# Mutations in a minibinder against a Roadblock/LAMTOR2 domain-containing protein

The target was a Roadblock/LAMTOR2 domain-containing protein from Acidobacteriota.

Target sequence: MNIFGKALAKIAEAVEGTRAVSLVGADGIPIETWGSPQSLSIETVAAEMSSLLQAARRSSATSTSGELREIATVTDGGISILSRVTGEYYLLLLLAREGNLGRGRFELRKAAAALEKELL

Starting binder sequence: NKKNRKLSSEEVVEVLDEMLKKMKKFGKKLKKKGIELPAKKLKKEMRKIILKVLEEYEAESLLNKYPLEEYVDWFYDMADELADEEDDDQ

Computed backbone of the complex, before any changes:
Amino acid sequence: MNIFGKALAKIAEAVEGTRAVSLVGADGIPIETWGSPQSLSIETVAAEMSSLLQAARRSSATSTSGELREIATVTDGGISILSRVTGEYYLLLLLAREGNLGRGRFELRKAAAALEKELL
Amino acid sequence: NKKNRKLSSEEVVEVLDEMLKKMKKFGKKLKKKGIELPAKKLKKEMRKIILKVLEEYEAESLLNKYPLEEYVDWFYDMADELADEEDDDQ
């Protein structure tokens, strides 16, 4: 398992309820993936989250709020978290509804710190 | 210059791991004593822990990258989970 796969596996081990974790480009194309969501492909979810990312970036740029660092969606079906690693790469975490958002955010930020130099 | 010290990826991970470790101990202590703090007081105690870890590791520059309230939000959201986790420090 390569360094990206090892980092994703660490996230999955640390965050209870993880369905999938993926390193994705800002365009929504997955680079490395751990796990598989039962009802949707990771490619589909990554593309949808990329659309949200681009919309949020447009809003952030017009407000001079700085760089977008994360988006989280909480629904009856689960939790999705997209967290910035660099301007071009993001981590996507898909959690069961019972998953802990705070733990997910923390572990993604820790993994981003560990991976940032590998993606420069 | 403490505010501008550049931390390696390994140092950042180490600091974050120490924050988590201390938050686990704090949460377990409250649970064992049956103490339930109001949200404002709980967050105040969490801020103290985060700042102390940053000072101990000379890692205050991390606040330039991650604002203090982001750390607090993480640990506040996971407080019940932290109180229930096994202690891996032994």

All structures and effects reported here were predicted by a structural model, and none was verified by measurement.

## 1. D84N

The starting binder served as the first reference, the design to which each mutant was compared until one surpassed it. Its D84, in helix 4, made no lasting contact with the target. D84N was computed to be neutral and was not retained. The asparagine was equally unengaged, suggesting that this charge mattered little.

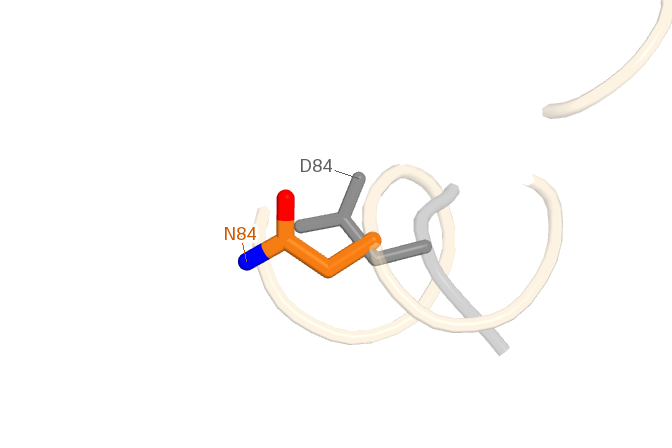
Binder mutation D84N, with the old side chain gray and the new one orange; target residues, blue in other close-ups, are too distant to appear. Here and below, any dashes link polar atoms that lie close in one sampled model; the text goes by what most predictions agree on, which may be fewer bonds.

## 2. M78Q+E81A

In binder helix 4, M78 lay against target G102, R103 and F106, while E81 leaned on target R103 and formed a salt bridge with it. M78Q+E81A underperformed in silico and was discarded. Q78 still met target G102 and R103 but not F106, and A81 only grazed target N100. Binder Y66 and E70 also lost their contacts with target R109. Reduced nonpolar contact and the missing salt bridges could both have contributed, but the two mutations were not separated.

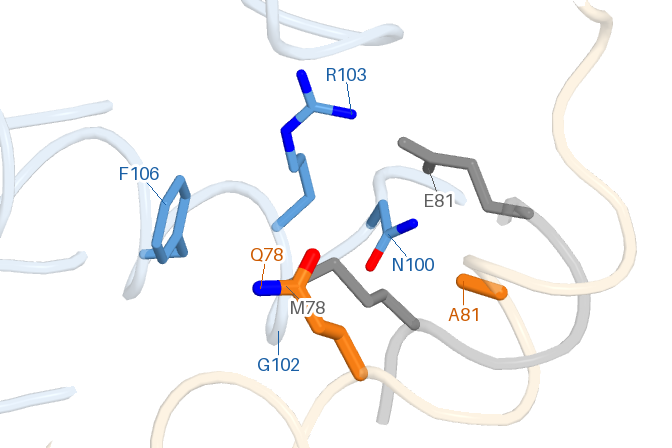
Binder mutations M78Q+E81A with target N100, G102, R103 and F106.

## 3. L16Q

L16, in binder helix 1, rested against target F106 and K110. L16Q was predicted to diminish binding greatly and was rejected. The mutant could not be placed reliably on the target, so its contacts were unknown. A polar amide was probably a poor substitute for leucine beside an aromatic ring and the hydrocarbon stem of a lysine.

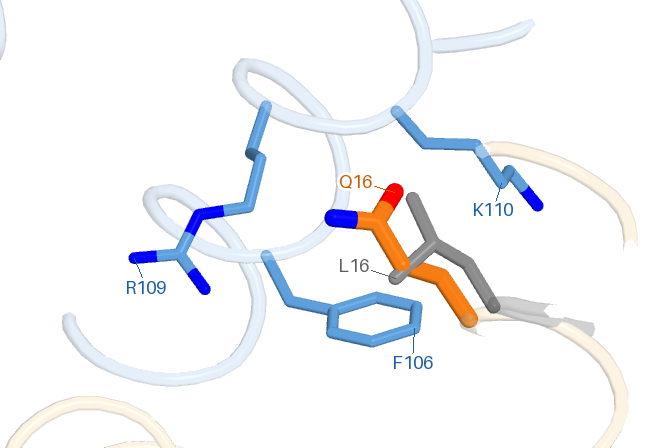
Binder mutation L16Q with target F106, R109 and K110.

## 4. V13G

On the same binder helix, V13 contacted target K110 and A114. V13G was computed to be strongly unfavorable, and valine was kept. No dependable binding arrangement emerged. Glycine presumably left the space over target A114 unfilled, and its flexibility may also have weakened the helix.

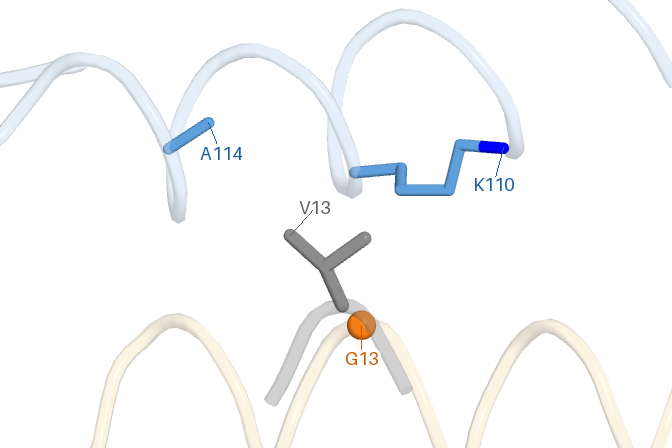
Binder mutation V13G with target K110 and A114.

## 5. V13A+E85K

This mutant shortened binder V13, the neighbor of target K110 and A114, and reversed the charge of E85, a binder loop residue paired with target R103. The result was a predicted loss, and neither mutation was kept. A13 only brushed its neighbors, and K85 found no stable partner. The binder shifted, with its S9 now hydrogen-bonding to target E118 and the A114 backbone instead of A113, and its E10 parting from target K117. Either the smaller side chain or the charge reversal could have been responsible.

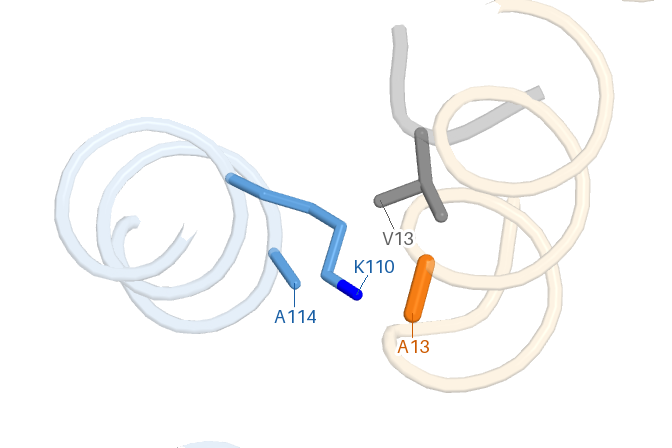
Binder mutation V13A with target K110 and A114.

## 6. K65R+Y71M

K65, in binder helix 3, formed a salt bridge with target E116, whereas Y71, in helix 4, had no consistent target partner. K65R+Y71M outperformed the reference in silico and replaced it. R65 preserved the salt bridge and also reached target A113. Binder D17 and E81 settled against target K110 and N100, respectively, although binder L16 and Y66 loosened from target F106 and R109. The longer reach of arginine was a plausible cause, but an indirect contribution from M71, which stayed off the target, could not be excluded.

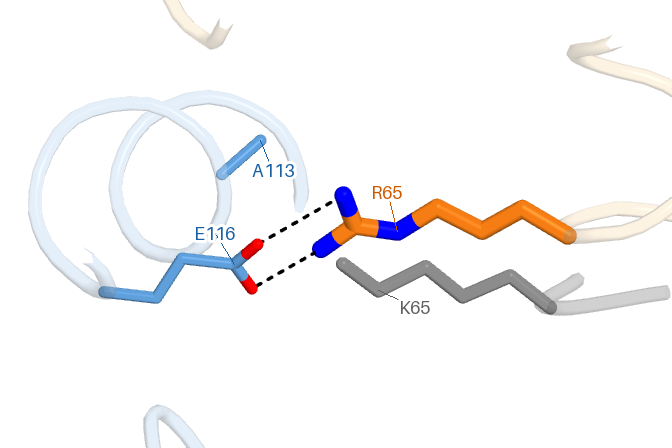
Binder mutation K65R with target A113 and E116.

## 7. V12D+F75L

In the new reference, binder V12 lightly touched target A113, and binder F75 lay against target F106. V12D+F75L was expected to hurt binding severely and was dropped. D12 and L75 made only marginal contact with those same partners, and binder R65 withdrew from target A113. A carboxylate beside a nonpolar surface and the removal of an aromatic contact were both potentially costly, though their shares were unresolved.

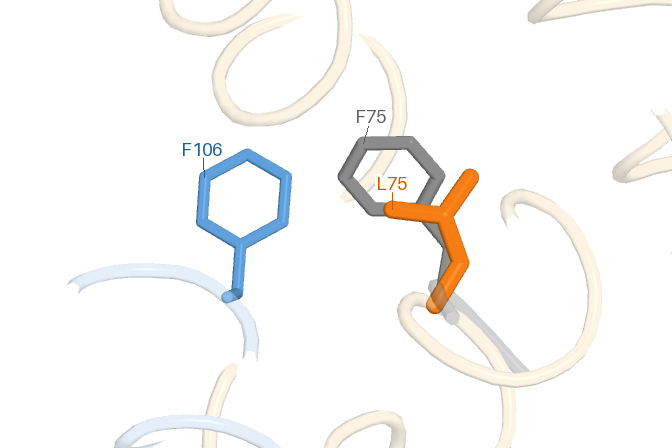
Binder mutation F75L with target F106.

## 8. E81D

Binder E81 was hydrogen-bonded to target N100 and sat against both N100 and R103. E81D left predicted binding essentially unchanged, so the reference stood. D81 lacked the hydrogen bond but still touched target N100 and formed a salt bridge with R103. The shorter acid apparently traded one polar interaction for another.

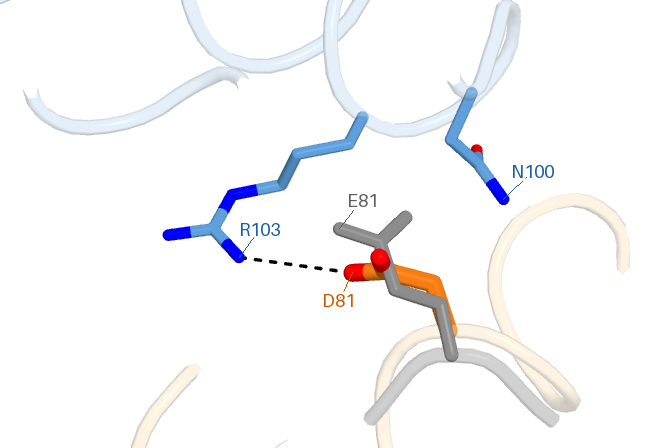
Binder mutation E81D with target N100 and R103.

## 9. Y66H

The binder loop residue Y66 made glancing contacts with target R69, R109 and A113. Y66H was computed to be unfavorable and was not adopted. Histidine skimmed only target R69, and the adjacent binder R65 lost contact with target A113. The larger tyrosine ring may have helped to fill this region and position its neighbor.

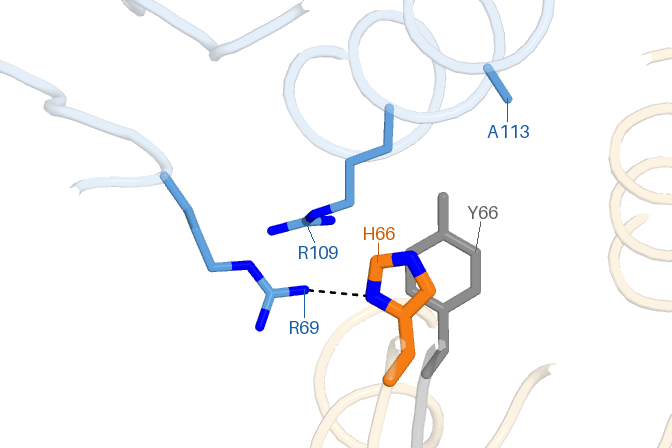
Binder mutation Y66H with target R69, R109 and A113.

## 10. D17G+E81Y

Binder D17, in helix 1, lay along target K110 in a salt bridge, while binder E81 engaged target N100 and R103. Together, D17G+E81Y were predicted to diminish binding, and both were set aside. G17 scarcely reached target K110, and Y81 touched target N100 without the hydrogen bond or the R103 contact. Lost polar interactions offered a likely explanation, although neither mutation was tested alone.

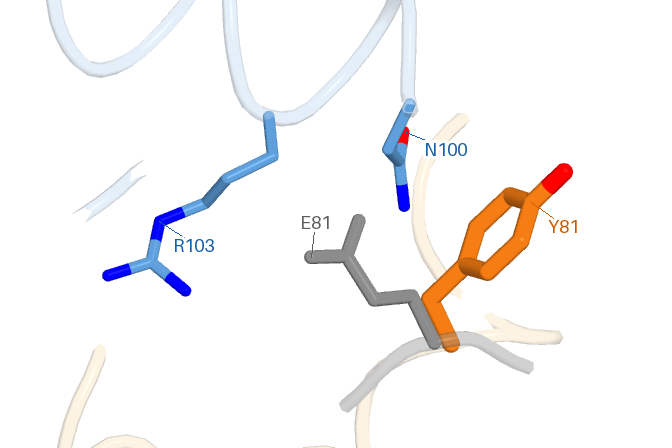
Binder mutation E81Y with target N100 and R103.

## 11. E81Q

E81Q removed the charge of the binder glutamate beside target N100 and R103 while preserving its length. The mutant matched the reference in silico and was not carried forward. Q81 kept the contact and hydrogen bond with target N100 but gave up R103. A neutral polar group therefore seemed sufficient here.

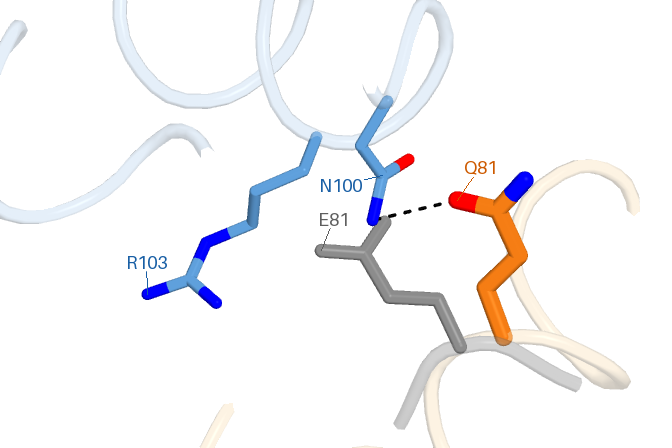
Binder mutation E81Q with target N100 and R103.

## 12. V13D

V13D introduced an acid where the binder valine met target K110 and A114. A large predicted loss followed, and the reference was unchanged. D13 formed salt bridges with target K10 and K110, but the A114 contact disappeared, and binder S9 and E10 both lost target K117. As with the glycine and alanine mutants, the site appeared to need nonpolar bulk, for which new charge pairs did not compensate.

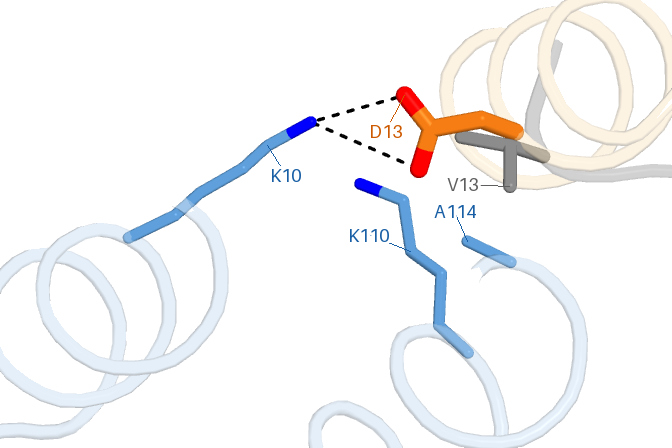
Binder mutation V13D with target K10, K110 and A114.

## 13. S9H

S9, in binder helix 1, hydrogen-bonded to the backbone of target A113 and touched K117. S9H was expected to hurt binding, so serine remained. Histidine maintained both interactions and added a contact with target E116. The contacts thus did not explain the outcome.

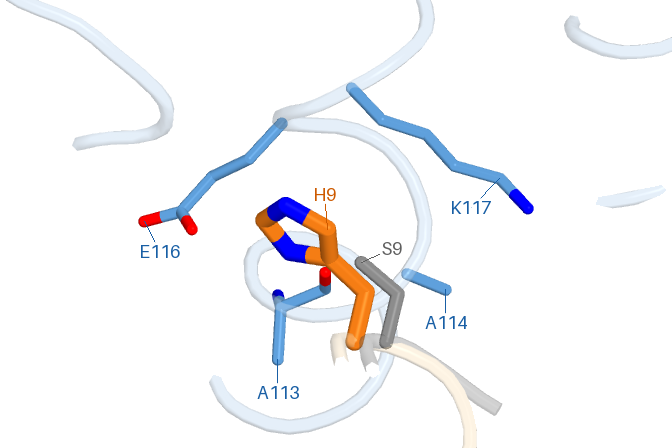
Binder mutation S9H with target A113, A114, E116 and K117.

## 14. L20H

Further along binder helix 1, L20 abutted target F106. L20H was predicted to boost binding and joined K65R+Y71M in the reference. H20 remained against target F106. Elsewhere, binder V13 reached target A113, binder Y66 regained target R109, and binder R65 added a backbone hydrogen bond to target R69. Binder K24 no longer sat near the like-charged target R103, although binder S9 and D17 fitted less closely against target K117 and K110. A polar aromatic ring may have suited a phenylalanine with charged surroundings, or the benefit may have come from these wider adjustments.

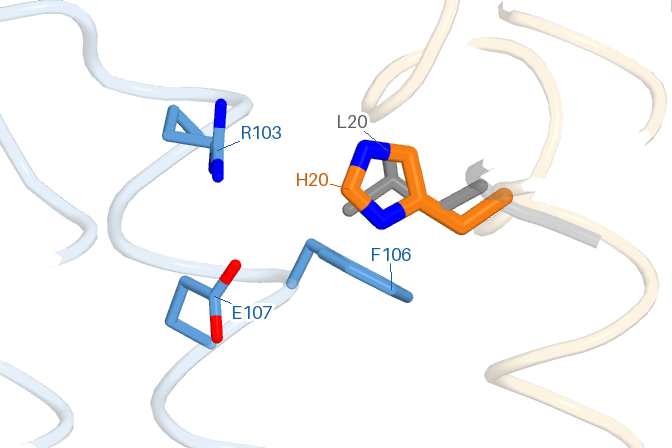
Binder mutation L20H with target R103, F106 and E107.

## 15. E81V

In this reference, binder E81 touched target N100 and formed a salt bridge with R103. E81V underperformed in silico and was discarded. Valine retained only the N100 contact. Binder D77 gained a salt bridge with target R105, but among other changes binder V12 and V13 lost target A113 and K110, respectively. Since aspartate and glutamine had been tolerated earlier, the position probably called for a polar interaction, with or without a charge.

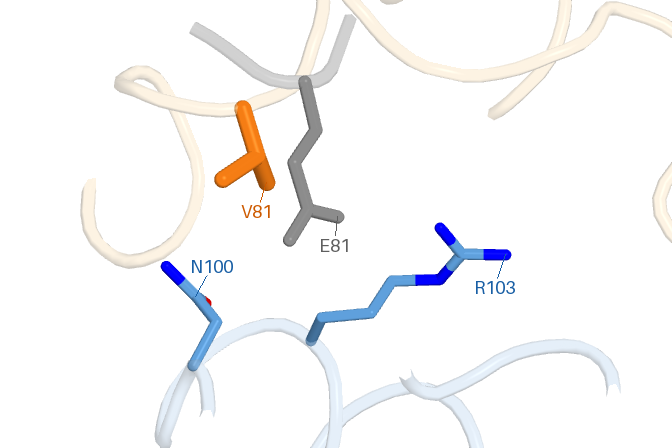
Binder mutation E81V with target N100 and R103.

## 16. W74F

W74, in binder helix 4, spanned target R105, F106 and R109. W74F was computed to be highly unfavorable and was rejected. Phenylalanine touched the same residues, while binder V13 lost target A113 and binder D77 lost a hydrogen bond to the target G102 backbone. These changes did not readily explain so large an effect. The broader indole ring may have covered the site more fully and interacted better with the arginines.

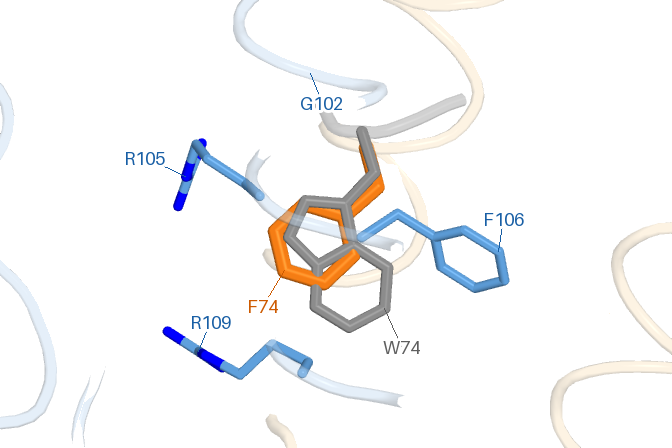
Binder mutation W74F with target G102, R105, F106 and R109.

## 17. W74A

W74A removed the binder ring that lay against target R105, F106 and R109. The mutant underperformed by a wide margin in silico, and tryptophan stayed. A74 reached only target G102, and a new salt bridge between binder E70 and target R105 evidently did not make up the difference. Both substitutions at this position pointed to a need for a large aromatic surface.

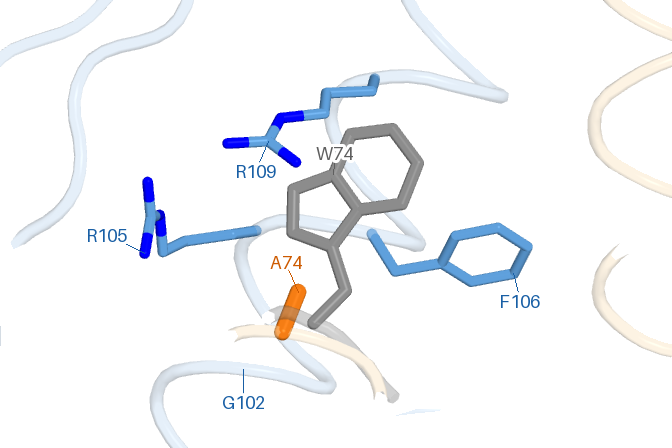
Binder mutation W74A with target G102, R105, F106 and R109.

## 18. K41E

K41, in binder helix 2, had no persistent contact with the target. K41E gave a predicted gain and was incorporated into the reference. E41 also stayed clear of the target, while binder L16 recovered its contact with target F106. No direct interaction of E41 accounted for the result. A more negative binder may have better complemented this arginine- and lysine-rich surface, or the mutation may have steadied the binder's own fold.

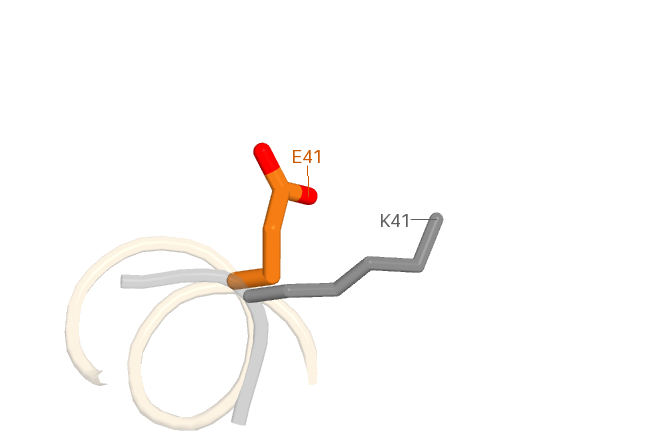
Binder mutation K41E, with no target residue near enough to be drawn.

## Final design and interface preferences

The best design carried L20H+K41E+K65R+Y71M. It far outperformed the starting binder in silico, and its interface was predicted with confidence.

Final binder sequence: NKKNRKLSSEEVVEVLDEMHKKMKKFGKKLKKKGIELPAKELKKEMRKIILKVLEEYEAESLLNRYPLEEMVDWFYDMADELADEEDDDQ

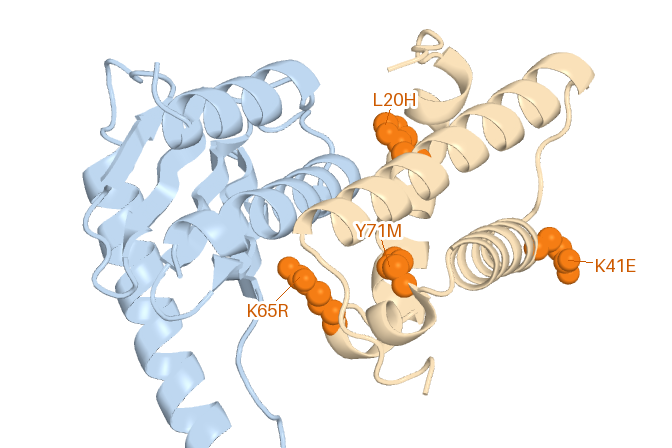
The final complex, with the target pale blue, the binder pale orange and the side chains that differ from the start shown as orange spheres.

The predictions favored a binder that covered the helical target surface from G102 to K117 with nonpolar and aromatic side chains, mainly from binder helices 1 and 4. The clearest preferences were tryptophan at binder position 74 against target R105, F106 and R109, valine at 13 against target K110, A113 and A114, and leucine at 16 against target F106 and K110. Histidine was preferred to leucine at binder position 20, also beside target F106. Binder F75 and M78 completed that cluster, although they were changed only in double mutants.

Around this core, the favored design paired binder E10, D17 and E85 with target K117, K110 and R103, respectively, and binder R65 with target E116. Binder position 81 accepted glutamate, aspartate or glutamine, while serine at 9 and tyrosine at 66 were each preferred to histidine. Away from the interface, glutamate was favored over lysine at binder position 41. The predictions argued against shrinking binder V13 or W74, making V13 or L16 polar, and placing a nonpolar residue at 81, even when such mutations created new salt bridges.